Target, ribonuclease P protein component from Actinomycetes: MLLPRVNRLRSSDEIREVVNKGKRISSKLATLHYLPAETNRFAIVVSKAVGGAVVRNQVKRRLRAVLSGQTTHSPSISGVVRVRPGANRMSYQQVDSQIVEILEQIR

Starting nanobody, numbered sequentially along its chain: QVQLQESGGGLVQPGGSLRLSCAASGTIISINNMGWYRQAPGKERELVASINSEGLAAYAESVEGRFTISRDNVKNTLYLQMNSLKPEDTAMYYCRDLRSDSWGQGTQVTVSS

Predicted complex (target, then binder):
Amino acid sequence: MLLPRVNRLRSSDEIREVVNKGKRISSKLATLHYLPAETNRFAIVVSKAVGGAVVRNQVKRRLRAVLSGQTTHSPSISGVVRVRPGANRMSYQQVDSQIVEILEQIR
Amino acid sequence: QVQLQESGGGLVQPGGSLRLSCAASGTIISINNMGWYRQAPGKERELVASINSEGLAAYAESVEGRFTISRDNVKNTLYLQMNSLKPEDTAMYYCRDLRSDSWGQGTQVTVSS
């Protein structure tokens, strides 16, 4: 099972608010936009620059699996993970470590 | 330097129980987000359970109701109580400190008759 439904940021309006008003942290994997929240909720945005539809869906699935390990991260956030080109060439462990490093910067 | 050492794995029959331990040094697990992950042959590592400094726990759907994550702050040790074990729970189990991104070397759990 990947990222639970309750930990998914689904509304276009909520995603837009996080992107527009949130803080930013960047890495080789992604830019995270985030705002404080009561519960960890994530959205994953993968542009066409990353690859074709099959590749983008594979990247989304991997990130959902990785983010499932972060649902107890404190402090809680609403986060939009905007994936960079080249993410499809990273291993699961590389993606996982990058997400941990990004989230550790949130204090 | 963070060091994590798992123990408690072994061979058990379906329906049995095991308790895994992860002894930690170089970190204080009571203030960290900690997790148990597992990896079966041919599969990627997956989260089993996590617990944060406030005691909030999360579980993979496949283990919810059967597994319990906990910790002993005096011993600086993380636990995974595994009940009602199934053959599909067979995997190498890893302890992880999610703050420092440190992993233990793993302990094997095998559920077979």

All structures and effects described here are model predictions, and none has been tested by experiment.

## Variant 1

Do L56F and L98N render the binder less effective at binding the target?

Prediction: Yes, far less effective. In the template, binder Leu56 in CDR2 rests against target Thr72, while Leu98 in CDR3 grazes target Gly69, Gln70 and Val100. The variant has no reliable placement on the target. Either the bulkier ring or the polar amide could be responsible.

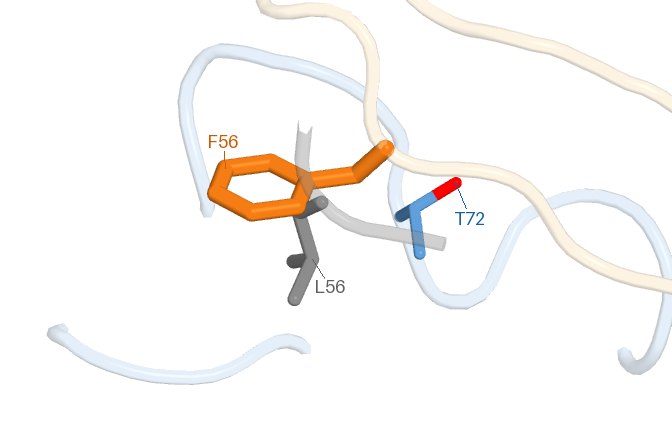
L56F beside target Thr72, with the old side chain gray, the new one orange and the target blue. Throughout, dashed lines are the polar contacts of just the one model drawn; the text follows the consensus of the predictions, so the two can differ.

## Variant 2

How does R96L affect recognition of the target?

Prediction: Recognition suffers greatly. Binder Arg96 in CDR3 forms a salt bridge with Asp96 on a target helix. Uncharged leucine cannot replace that pairing, and the lack of a dependable complex suggests that the bridge is an anchor.

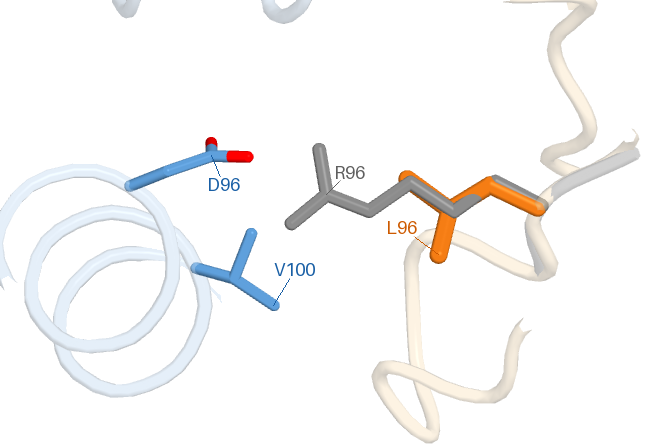
R96L overlaid on the template's pose, near target Asp96 and Val100.

## Variant 3

Is the S50D, L56Y variant expected to bind more tightly than the template?

Prediction: No, far less tightly. Binder Ser50 in CDR2 hydrogen-bonds to Thr72, the target loop residue that binder Leu56 also touches. No convincing arrangement emerges after the substitutions, perhaps because a charge or a large ring fits poorly there.

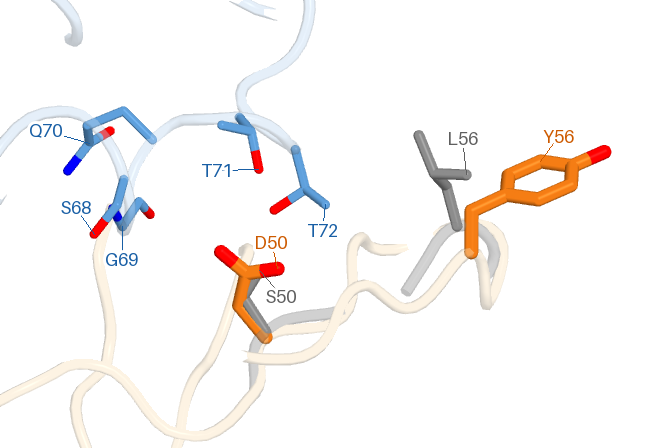
S50D and L56Y overlaid on the template's pose, along target Ser68 to Thr72.

## Variant 4

Do S50F and R96L weaken the modelled binding?

Prediction: Yes, severely. The binder gives up both a hydroxyl that bonds to target Thr72 and the charge that pairs with target Asp96, and its position becomes uncertain. Since R96L is already very damaging alone, this says little about phenylalanine.

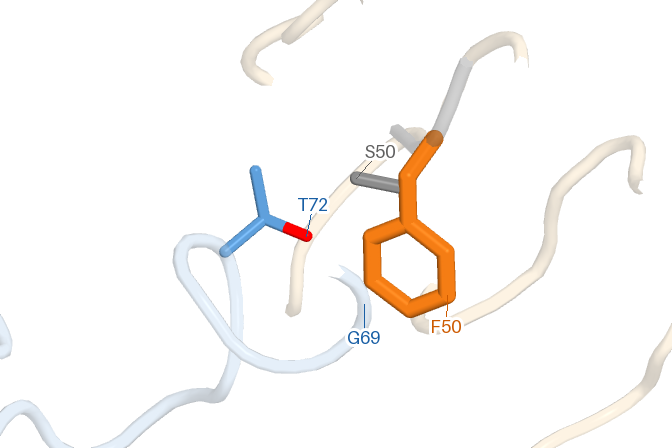
S50F superimposed on the template, near target Gly69 and Thr72.

## Variant 5

What do R96Y and L98D do to recognition?

Prediction: Recognition falls sharply. Tyrosine cannot keep the salt bridge to target Asp96, and aspartate puts a negative charge where leucine brushed hydrophobic target Val100. Both are plausible costs, but there is no trustworthy complex to inspect.

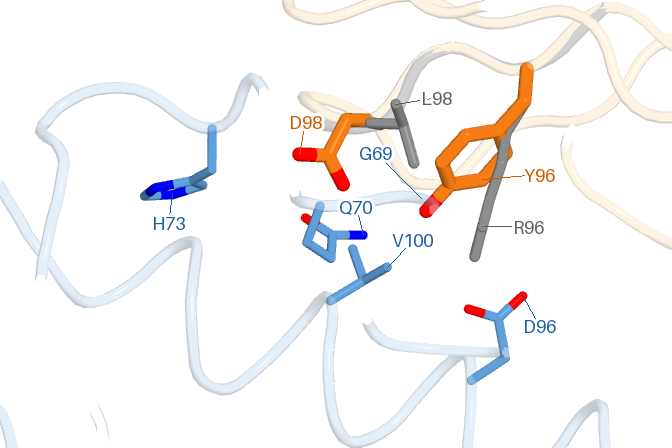
R96Y and L98D superimposed on the template, near target Gln70, Asp96 and Val100.

## Variant 6

Does the D101N variant bind more tightly than the template in the model?

Prediction: No, about as tightly, so the template stays. At this binder CDR3 position, aspartate and asparagine both hydrogen-bond to target Ser97 and lie against target Val100. Their similar shape and polarity appear to matter more than the charge.

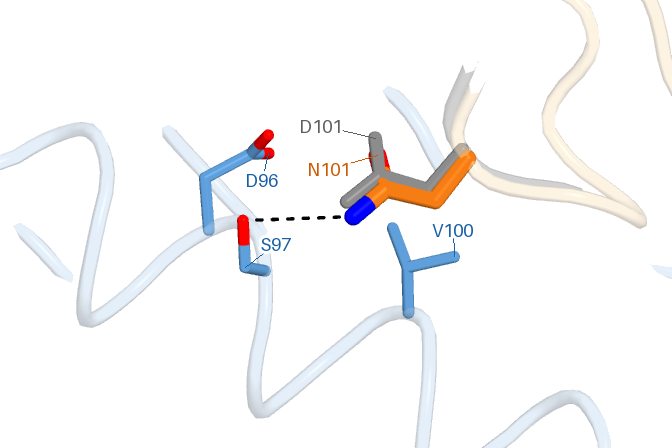
D101N with target Asp96, Ser97 and Val100.

## Variant 7

Does pairing N33Y with D101N make the binder less effective?

Prediction: Yes, much less effective. Binder Asn33 in CDR1 sits against target Thr72 and hydrogen-bonds to it, whereas the variant finds no clear binding mode. D101N is tolerated alone, so suspicion falls on tyrosine, which may be too large here.

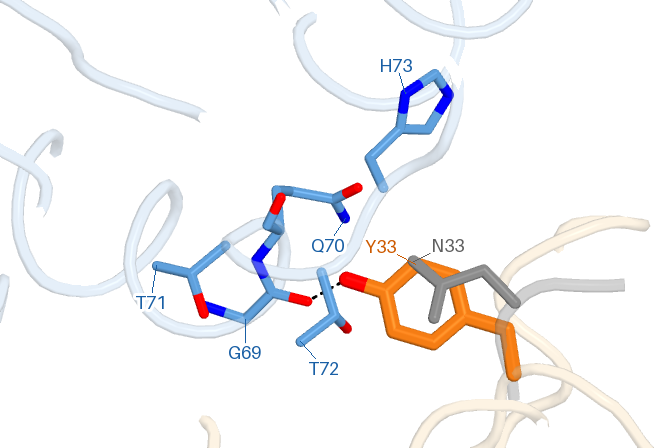
N33Y beside target Gly69 to His73.

## Variant 8

How does recognition respond to A58P?

Prediction: It suffers badly. Binder Ala58 in CDR2 only skims target Thr71 and Thr72, yet proline leaves the complex poorly defined. Such slight contacts hardly explain the loss. Proline restricts the backbone and lacks an amide hydrogen, so it may distort CDR2.

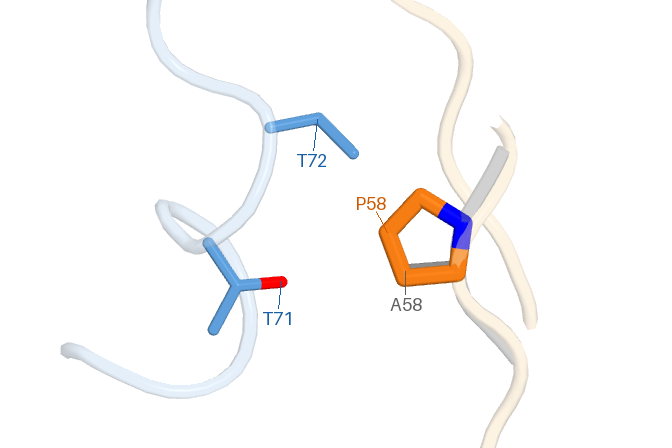
A58P laid onto the template's pose, near target Thr71 and Thr72.

## Variant 9

Is the L56Y, R99N variant predicted to hold the target more tightly than the template does?

Prediction: No, much less tightly. Binder Arg99 in CDR3 leans on target Glu104 but lies near the like charge of target Arg107. Asparagine should ease that repulsion, yet no reliable complex results. Lost arginine packing, or tyrosine crowding target Thr72, may outweigh any relief.

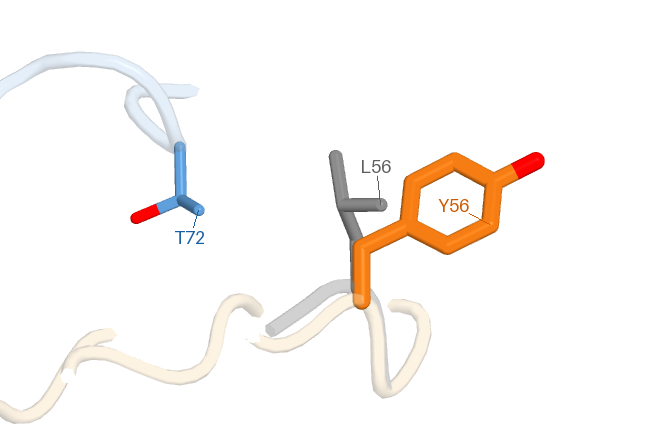
L56Y laid onto the template's pose, beside target Thr72.

## Variant 10

Do I31T and D101N render the binder less effective?

Prediction: No, more effective, and both enter the template. Binder position 31 in CDR1 makes no steady target contact as isoleucine or threonine, and binder Asn101 keeps the contacts with target Ser97 and Val100. Because D101N alone changes little, the gain seems to come from I31T or the combination. The contacts do not explain it.

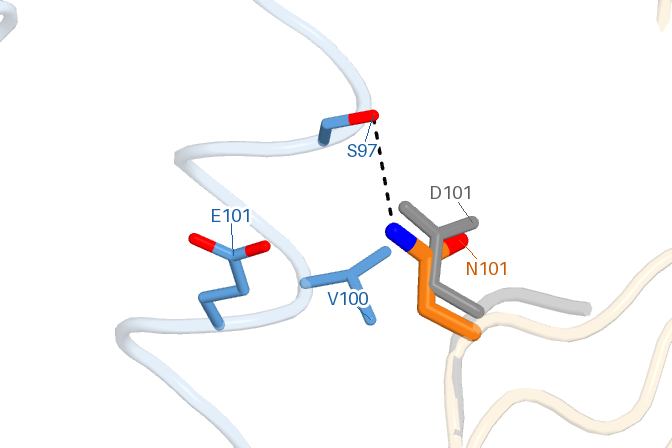
D101N with target Ser97, Val100 and Glu101.

## Variant 11

What is the effect of S50H and N52R on recognition?

Prediction: Recognition deteriorates greatly. In the binder's CDR2, Ser50 hydrogen-bonds to target Thr72, while Asn52 nestles against that threonine and bonds to its backbone. The variant cannot be placed with confidence. Both replacements are polar, but may be too large to preserve these close bonds.

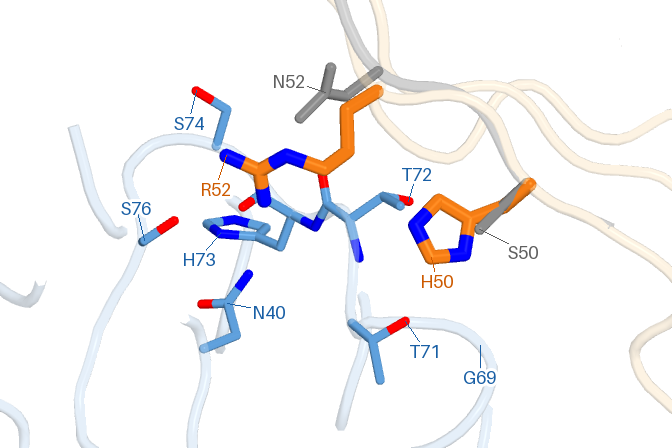
S50H and N52R overlaid on the template's pose, near target Gly69, Thr72 and Ser74.

## Variant 12

Should we expect the N33T, L56Y variant to bind more tightly than the template?

Prediction: No, far less tightly. Both original binder residues touch target Thr72, and no dependable arrangement follows their replacement. Threonine may not reach as asparagine does. L56Y again accompanies a large loss, though always alongside another substitution.

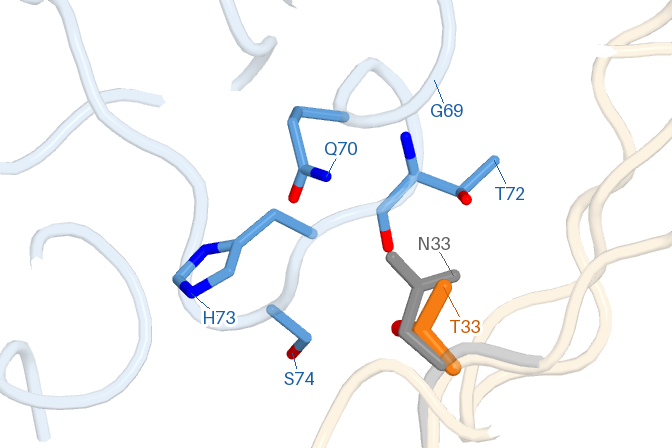
N33T superimposed on the template, near target Thr72, His73 and Ser74.

## Variant 13

Do E54N and L98G leave the binder less effective?

Prediction: Yes, by a wide margin. Binder Glu54 in CDR2 just reaches target Ser74, and binder Leu98 lightly contacts target Gly69, Gln70, Val100 and Glu104. These faint contacts do not readily explain why the variant's placement is uncertain. Glycine might loosen CDR3 or remove useful hydrophobic cover.

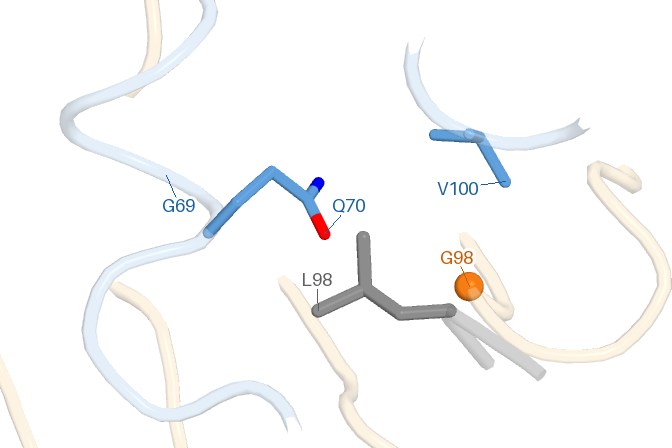
L98G with target Gly69, Gln70 and Val100.

## Variant 14

How does R96K change recognition of the target?

Prediction: Recognition suffers greatly. Lysine keeps the positive charge that pairs with target Asp96, yet gives no convincing complex. Charge alone therefore seems insufficient: the bridge probably depends on arginine's reach and its flat guanidinium group, which can donate hydrogen bonds in several directions.

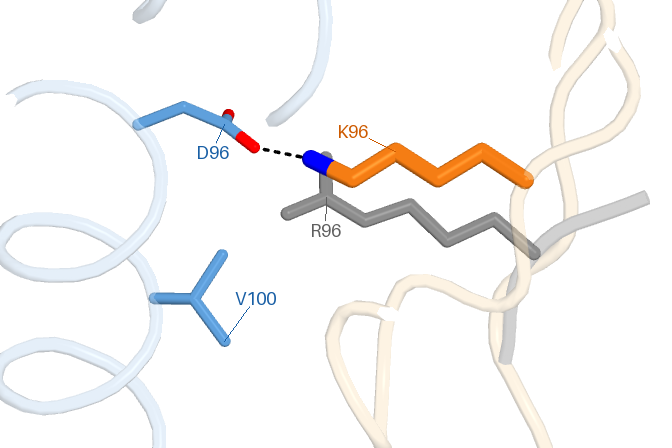
R96K with target Asp96 and Val100.

## Variant 15

Is the N52R, R99V variant computed to bind more tightly than the template?

Prediction: No, much less tightly. The binder loses the asparagine that bonds to the backbone of target Thr72 and the arginine that rests on target Glu104, leaving no clear binding mode. Crowding by binder Arg52 would also fit variant 11, but neither variant isolates it.

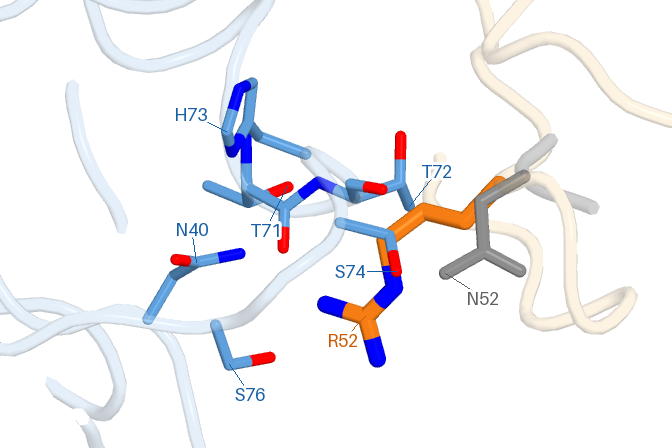
N52R laid onto the template's pose, near target Thr71 to Ser74.

## Variant 16

Does N101G render the binder less effective?

Prediction: Yes, less effective. Binder Asn101 hydrogen-bonds to target Ser97 and presses against target Val100, whereas glycine keeps only a glancing contact with the valine. Since aspartate also serves here, the missing side chain is the likely cost.

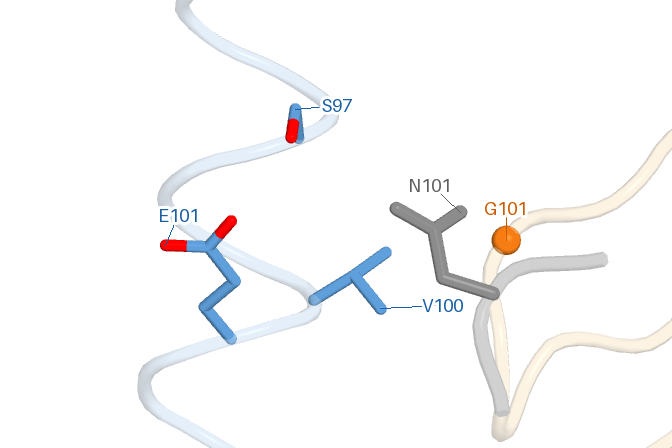
N101G with target Ser97, Val100 and Glu101.

## Variant 17

What does A58G do to recognition?

Prediction: Recognition improves greatly, and A58G joins the template. Binder Ala58 grazes target Thr71 and Thr72, and glycine grazes only Thr72. The larger changes lie elsewhere. Binder Asn33 leaves target Thr72 to rest against target His73, hydrogen-bonding to it and to the backbone of target Ser74. Binder Arg99 also stops packing against target Glu104.

Removing a methyl group, or freeing the backbone, may let the binder settle differently against this loop. That reading also fits the poor result with larger, rigid proline.

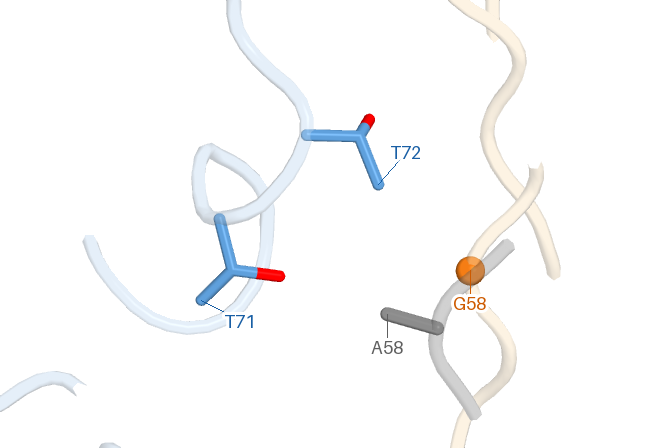
A58G with target Thr71 and Thr72.

## Variant 18

Is the R96M, N101I variant expected to bind more tightly than the template?

Prediction: No, far less tightly. In this template, binder Arg96 bridges to target Asp96, binder Asn101 hydrogen-bonds to target Ser97 and Glu101, and both touch target Val100. The variant has no reliable placement. Hydrophobic side chains might suit the valine, but cannot supply those polar bonds.

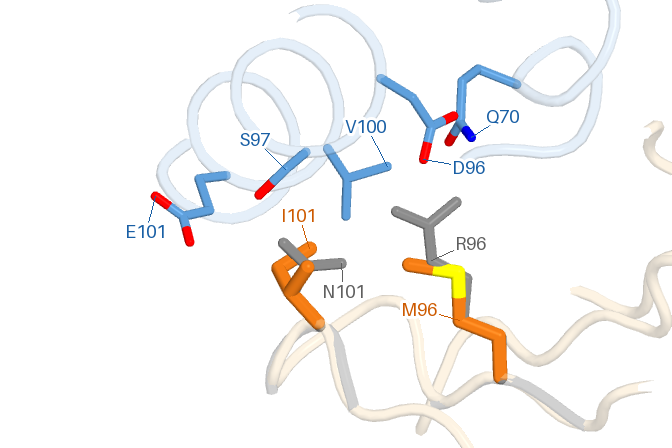
R96M and N101I overlaid on the template's pose, near target Asp96, Ser97, Val100 and Glu101.

## What the predictions favor

The best design carries I31T, A58G and D101N, and is predicted to bind far better than the starting nanobody: QVQLQESGGGLVQPGGSLRLSCAASGTIISTNNMGWYRQAPGKERELVASINSEGLAGYAESVEGRFTISRDNVKNTLYLQMNSLKPEDTAMYYCRDLRSNSWGQGTQVTVSS

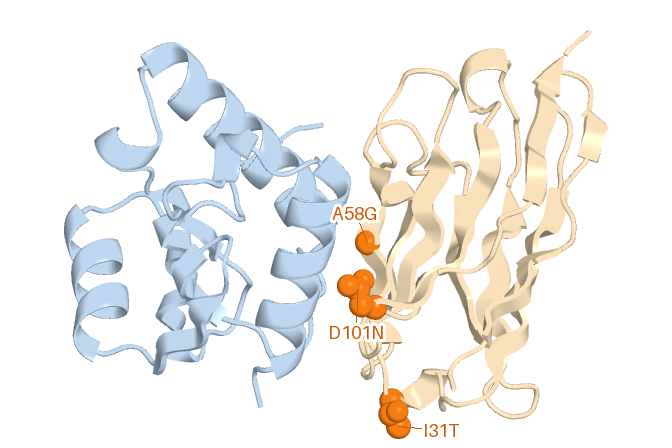
The final complex, with the target pale blue, the binder pale orange and the substitutions I31T, A58G and D101N as orange spheres.

Against the target helix spanning Asp96 to Glu104, the predictions favor arginine at binder position 96, where neither leucine nor lysine substitutes. Binder position 101 suits a short polar side chain, asparagine or aspartate, that bonds to target Ser97 and covers Val100. Binder Leu98 also packs against that valine in the final complex.

Against the target loop from Thr72 to Ser74, they favor compact hydrogen-bonding residues, namely binder Asn33, Ser50 and Asn52, with glycine rather than proline at 58. Binder Thr31 accompanies a gain without steady contact. The framework adds contacts that no variant probes: binder Tyr37, Glu44 and Leu47 meet target Gln70, Tyr92 and Gly69, respectively.

The predictions argue against replacing binder Arg96 or removing the side chain at 101. They also disfavor bulky replacements at binder positions 33, 50, 52 and 56, and loss of Leu98, although that evidence comes only from paired substitutions.